The surface to be bound on this thioredoxin-dependent peroxiredoxin from Clostridia mixes two kinds of chemistry. Methionine and aromatic side chains, which favor shelter from water, lie among lysines and an arginine, which need water or polar partners. A binder has to accommodate both within a small area. All structures and binding effects described here are computed, and none has been measured.

The target sequence is MIETGKKLPDFELLDDAGNTVTSEDLRGHKSILYFYPKDNTPGCTNEAVSFENAREELEKEGYQIIGVSKDSVDSHKRFKEKYLLNFTLLSDPELQLIKAMGVWVEKKMFGKKYFGVARTTFLIDENLKIDKVYPNVKPAGHGEEILKGIRSQQ

The starting design, a minibinder of 64 residues, is DYLEGYSREEKFRILRRRRRDAIRELREKLEQPDADIKEEARERFIEFLRDLREEFREVEEENQ

Predicted structure:
Amino acid sequence: MIETGKKLPDFELLDDAGNTVTSEDLRGHKSILYFYPKDNTPGCTNEAVSFENAREELEKEGYQIIGVSKDSVDSHKRFKEKYLLNFTLLSDPELQLIKAMGVWVEKKMFGKKYFGVARTTFLIDENLKIDKVYPNVKPAGHGEEILKGIRSQQ
Amino acid sequence: DYLEGYSREEKFRILRRRRRDAIRELREKLEQPDADIKEEARERFIEFLRDLREEFREVEEENQ
């Protein structure tokens, strides 16, 4: 997992509308960059909805919300439409950013090892520096947790 | 190959044990309160069974 104080790795991914988003597009903006395993699961849905419930207040604090998973552009589009989400989702099916951030981790069930996304949220400053890391995220209420954390710092 | 060096009968015994252990683990995971853990366990168990059925088939076809 990439640590606080490090620079956001360079990336080029498609958003939910099929537009190209690069790491440099985040320069000059504060960003909440969160990583989740898969669209439409109960946990990932609860997490996304929690961010949407907090979105306007987070934007007032100067933060844009960006979600990242390995799901396709079309999956993200449908996920946003189904749950009325109004923030950017990036499609990373080749695990470009997911691996670069160190959130593609080894797991084990039924005697078999496999890899998956560790649910993780990063606060990124205007200079593409990682300001804070929230590892091992519990999805319920996470958007409110982030908002509360940001407000307690200022 | 974790089955290499075992007799055909021993290979079947190993595969049946793995199935039994996986069913026990699934039951334990489904008792967890975390919905994400339950869902992941169901998905991984389906994949486990698919792979295990193929392994059974391969052992059945040895020296036929």

This design is the first baseline, and it meets the target with two helices. Each variant is compared with the baseline, the best design up to that point.

The first variant makes the changes E40M and E43I in the binder's second helix. Glu40 forms a salt bridge with the target's Lys107, hydrogen-bonds to Tyr114 and rests against Met109, while Glu43 pairs with the target's Lys38. The variant is predicted to weaken binding. Met40 retains only Met109, and Ile43 has no lasting partner. The binder's Glu39 also leaves Thr41 and Pro42, although its Asp36 gains hydrogen bonds nearby. Removing carboxylates from beside the lysines probably costs more than this repays.

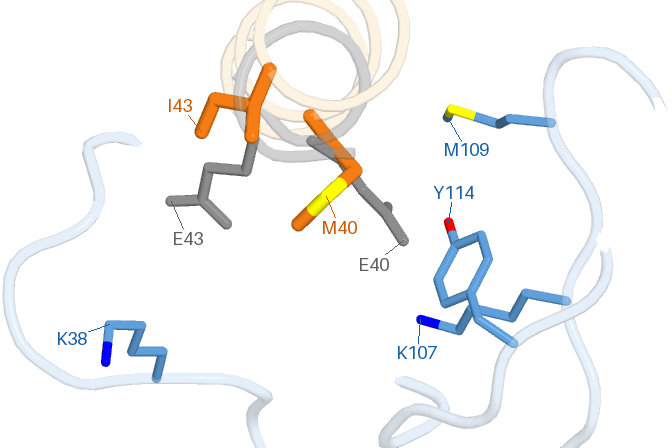
E40M and E43I beside the target's Lys38, Lys107, Met109 and Tyr114, with old side chains gray, new ones orange and target residues blue. These views use one predicted model apiece and draw its polar contacts as dashes; some don't hold up in repeat predictions, and the text doesn't count them.

Of the changes E9R, P33M, E39D and E54R, only E39D lies at the interface, where Glu39 leans on the target's Thr41 and Pro42. Predicted binding is essentially unchanged, and the baseline stays. Asp39 still reaches Pro42, and the other new residues make no steady contact. A shorter acid appears adequate here.

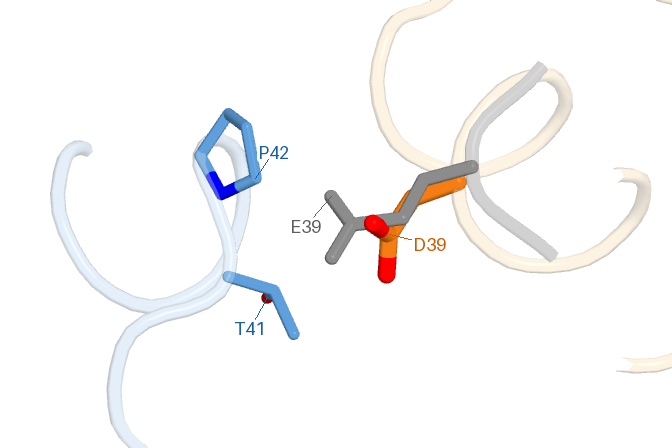
E39D next to the target's Thr41 and Pro42.

E39D returns with E40D, A41R and F45Y. Besides shortening both glutamates, these replace the binder's Ala41, which touches the target's Met109, and Phe45, which lies against its Phe110. Together they are predicted to weaken binding greatly. No reliable bound arrangement emerges, so the cause is uncertain. Arginine may crowd the space that alanine fills, and the tyrosine hydroxyl may be unwelcome in a nonpolar contact.

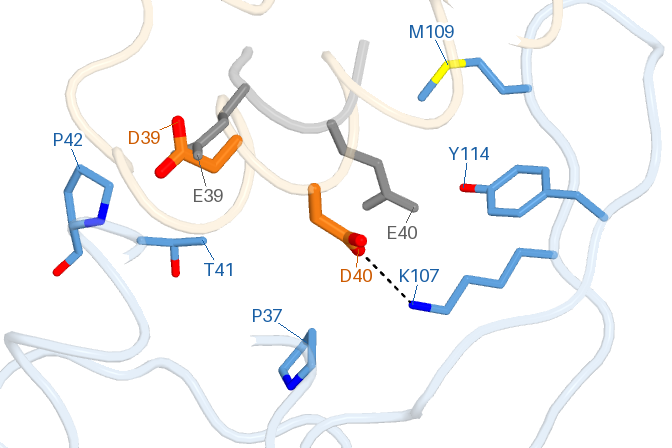
E39D and E40D, with the target's Thr41, Pro42, Lys107, Met109 and Tyr114.

D36Q and E40D alter acids of the second helix: Asp36 pairs with the target's Arg119, and Glu40 with its Lys107 and Tyr114. The pair is predicted to weaken binding. Gln36 rests on Pro37 with no salt bridge, and Asp40 touches only Met109. The likely lesson is that position 36 needs charge, while at position 40 charge is insufficient without reach.

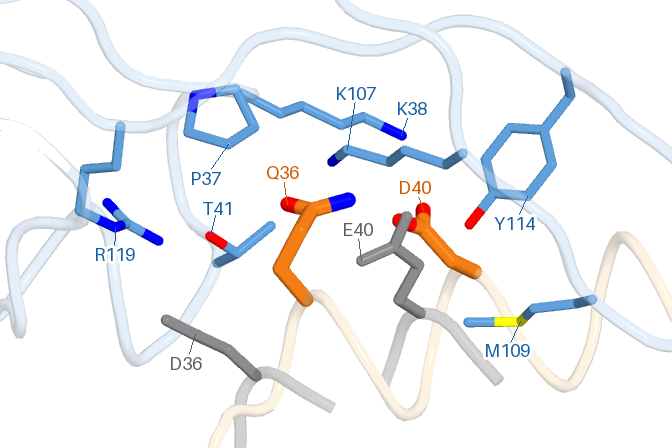
D36Q and E40D among the target's Pro37, Lys107, Met109, Tyr114 and Arg119.

E39R reverses the charge beside the target's Thr41 and Pro42, and R44Y replaces an arginine that lies across its Met109, Phe110 and Tyr114. This combination is predicted to weaken binding, and its placement on the target is uncertain. A rigid ring may not follow that surface as a long, flexible side chain does, and Arg39 brings positive charge toward an already basic site.

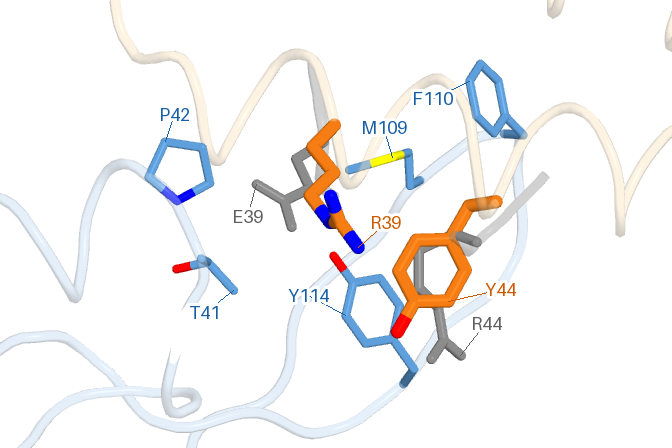
R44Y and E39R, with the target's Thr41, Pro42, Met109, Phe110 and Tyr114.

The next variant combines E25V, D36L, E40L and R44V. Glu25, in the first helix, touches the target's Met109 and Phe110 and hydrogen-bonds to the Phe110 backbone. Asp36 and Glu40 hold salt bridges, and Arg44 covers the target's aromatic rings. These changes are predicted to weaken binding severely, leaving no dependable model of the complex. Aliphatic side chains cannot supply hydrogen bonds or ion pairs, which plausibly explains the loss.

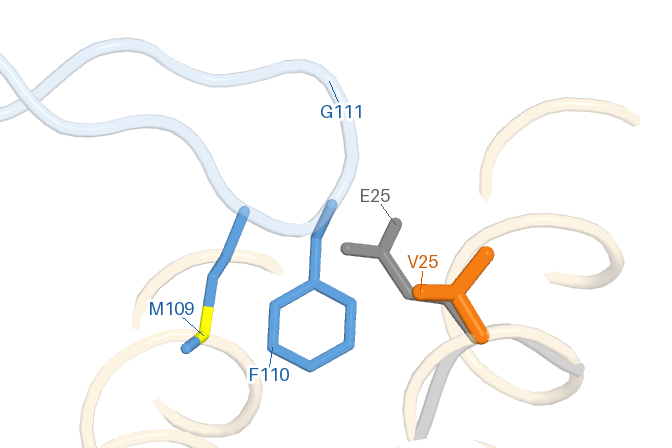
E25V, overlaid on the baseline's pose, by the target's Met109, Phe110 and Gly111.

R18N and A22V change first-helix residues that respectively graze the target's Lys112 and touch its Phe110. With them come E40L, at the partner of Lys107, and A41K, against Met109. The set is predicted to weaken binding sharply. No clear pose is found, but losing the Glu40 carboxylate while enlarging both alanines could spoil charge pairing and fit together.

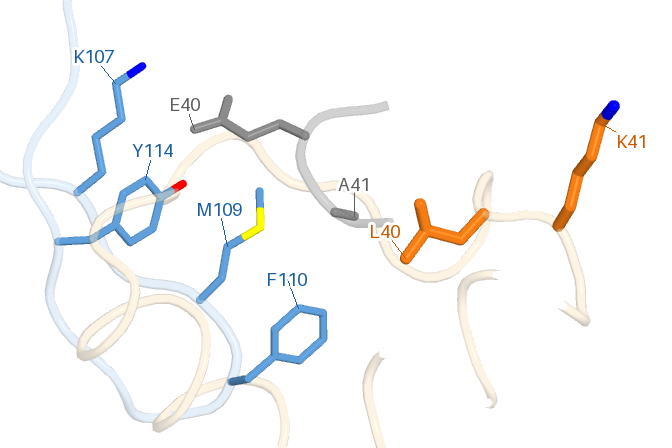
E40L and A41K, superimposed on the baseline's pose, near the target's Lys107, Met109, Phe110 and Tyr114.

In I23L, L26N, D51E and F56W, the interface residues are Leu26, against the target's Phe110, and Asp51, paired with its Lys112. Binding is expected to stay about the same, so none is adopted. Asn26 still touches Phe110 and Glu51 keeps the salt bridge, while Leu23 and Trp56 stay clear of the target. Positions 26 and 51 seem to allow some latitude.

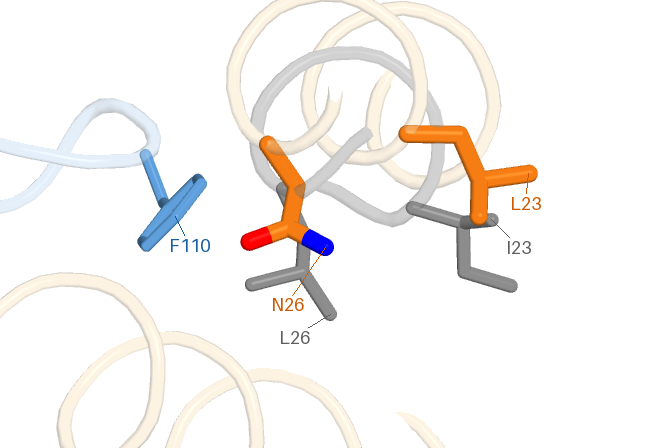
L26N and I23L, with the target's Phe110.

E25F and E43W put aromatic rings in place of the glutamates that engage the target's Phe110 backbone and Lys38. They are predicted to weaken binding substantially, and the binder cannot be placed with confidence. Although phenylalanine might seem a natural neighbor for Phe110, it cannot accept the backbone hydrogen bond. The bulk of either ring may also interfere.

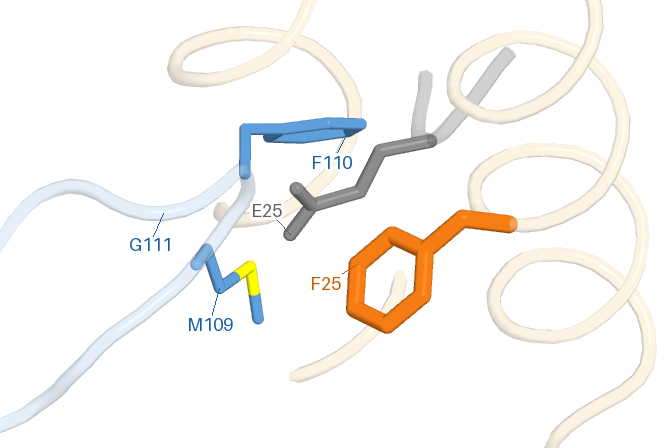
E25F beside the target's Met109, Phe110 and Gly111.

A41Y and F45L enlarge the residue against the target's Met109 and shrink one against its Phe110. The exchange is predicted to weaken binding by a wide margin, and yields no trustworthy pose. Tyrosine may be too large for position 41, and leucine may cover Phe110 less well than a ring does.

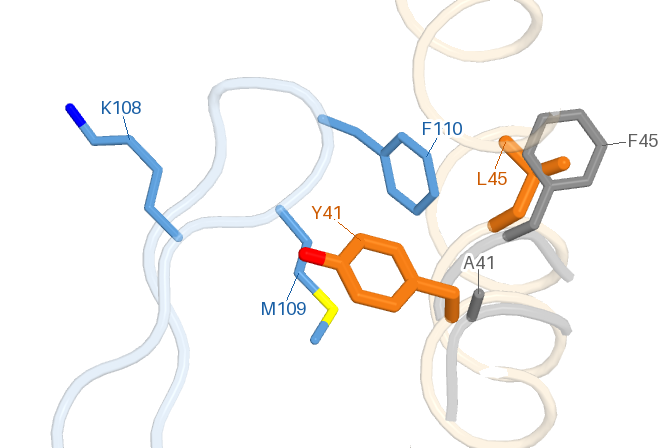
A41Y and F45L near the target's Lys108, Met109 and Phe110.

Y6K lies in the binder's opening loop and I46P in its second helix, and neither original residue has a steady target contact. This variant is predicted to strengthen binding and becomes the baseline, with both changes carried forward. The new residues also stay off the target, and Glu40 packs less against Tyr114 while keeping its hydrogen bond. The contacts do not explain the gain, which is unexpected given that proline usually disturbs a helix.

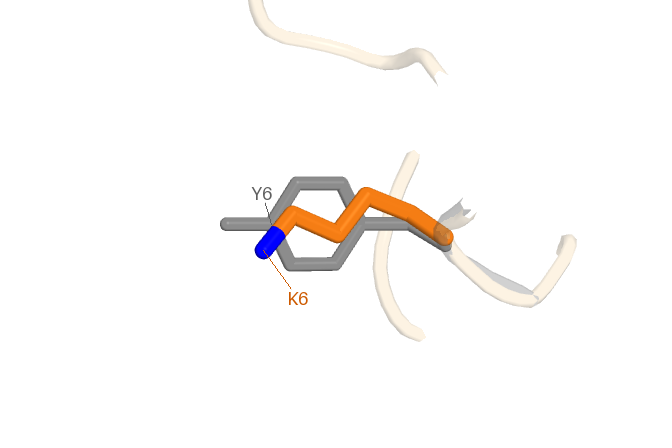
Y6K, with the previous binder laid onto the new pose and no target residue close enough to show.

E25Y and L26F alter residues against the target's Phe110, I37R one that brushes Met109, and E40I the partner of Lys107 and Tyr114. The variant is predicted to weaken binding greatly and has no well-defined bound position. Both glutamates lose their carboxylates, a likely cause, though added bulk could contribute.

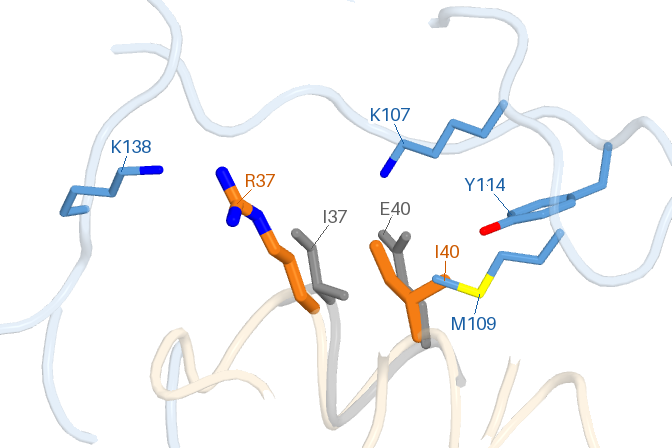
E40I and I37R, overlaid on the baseline's pose, with the target's Lys107, Met109, Tyr114 and Lys138.

K29I changes a first-helix lysine resting on the target's Met109, and D36E lengthens the acid paired with Arg119. These changes are predicted to weaken binding. Yet Ile29 still touches Met109, Glu36 keeps the salt bridge, and Glu40 regains its packing against Tyr114. The contacts offer no clear explanation, so preserving them is evidently no guarantee of equal predicted binding.

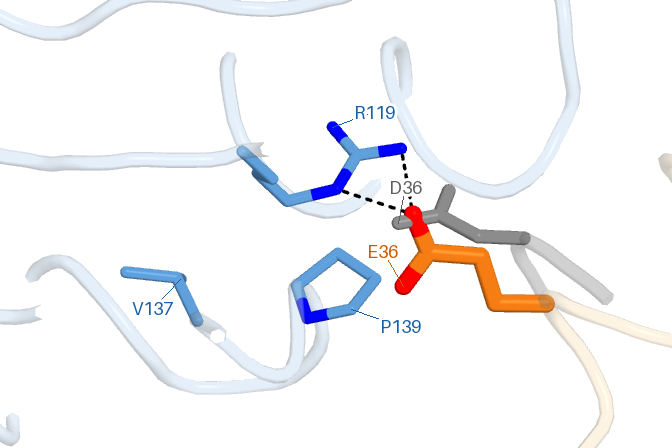
D36E with the target's Arg119, Val137 and Pro139.

F45P and F48S replace the second-helix phenylalanines that meet the target's Phe110. Their replacement is predicted to weaken binding severely, with no credible pose remaining. Much of the nonpolar seat for Phe110 is presumably gone, and a proline next to Pro46 may further distort the helix.

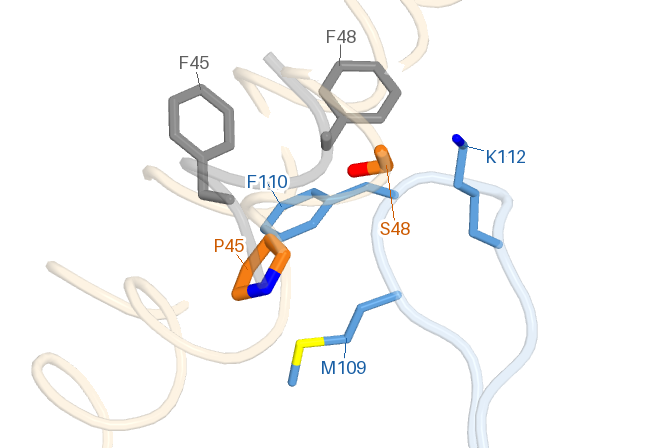
F45P and F48S, superimposed on the baseline's pose, near the target's Met109, Phe110 and Lys112.

Another variant brings together Q32S, A35F, E39D and E47I. Gln32 and Glu47 have no steady target contact. Ala35, at the start of the second helix, only skims the target's Gly43, while Glu39 now touches Pro42 and hydrogen-bonds to Thr41 and the Gly43 backbone. The combination is predicted to strengthen binding, and all four changes enter the baseline. Phe35 spreads over the target's Pro42, Gly43, Asn46 and Pro139, and Asp39 hydrogen-bonds to Thr41, although Ala41 loses touch with Met109. The newly covered surface is the likeliest source of the gain, since proline rings suit an aromatic partner, but A35F is not tested alone.

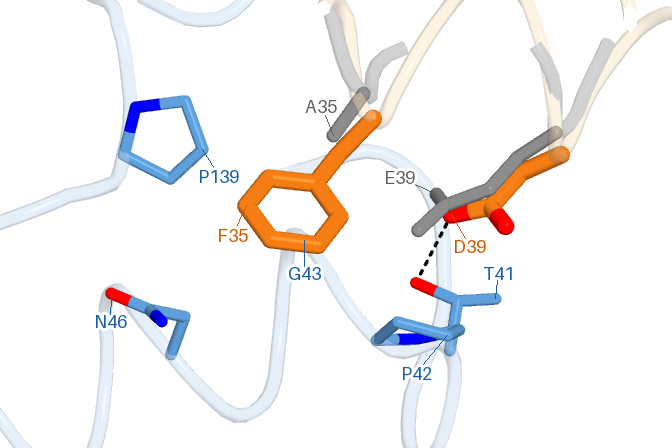
E39D and A35F against the target's Thr41, Pro42, Gly43, Asn46 and Pro139.

E25D, E43F, F45L and D51Q affect, in order, the hydrogen bond to the target's Phe110 backbone, a now faint contact with Lys38, packing against Phe110 and the salt bridge to Lys112. They are predicted to weaken binding markedly, and no convincing complex forms in the model. Aspartate may fall short of the backbone, while glutamine lacks the charge to pair with lysine.

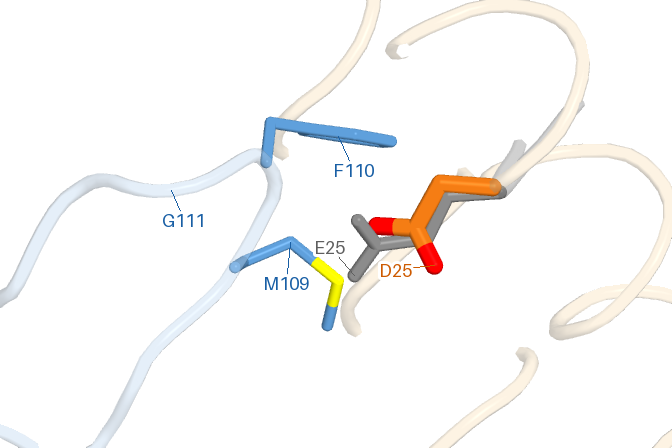
E25D by the target's Met109, Phe110 and Gly111.

The best design overall carries Y6K, Q32S, A35F, E39D, I46P and E47I. It is predicted to bind far more strongly than the start, with a confidently modelled interface that also pairs the binder's Asp34 with the target's Lys138.

Its sequence is DYLEGKSREEKFRILRRRRRDAIRELREKLESPDFDIKDEARERFPIFLRDLREEFREVEEENQ

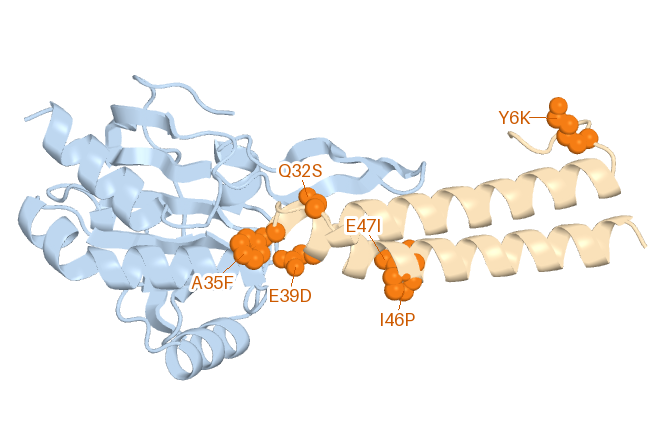
The final complex, with the target pale blue, the binder pale orange and side chains that differ from the start as orange spheres.

For this target, the predictions favor a largely nonpolar seat for Phe110, built from the binder's Ala22, Leu26, Phe45 and Phe48 and the long side chain of Arg44, with Lys29 against Met109. Around it they favor well-placed acids: Glu25 for the Phe110 backbone, Glu40 for Lys107 and Tyr114, Asp36 for Arg119, and either acid at position 51 for Lys112. An aromatic ring at position 35 appears to suit the patch between the target's Pro42 and Pro139, with an acid at position 39 beside Thr41.

The predictions argue against making those acids hydrophobic, shortening Glu25 or Glu40, enlarging Ala41, or replacing Arg44 or the phenylalanines that meet Phe110. Because every variant combines changes, these preferences are inferred from recurring patterns and contacts, and none is established for a single residue.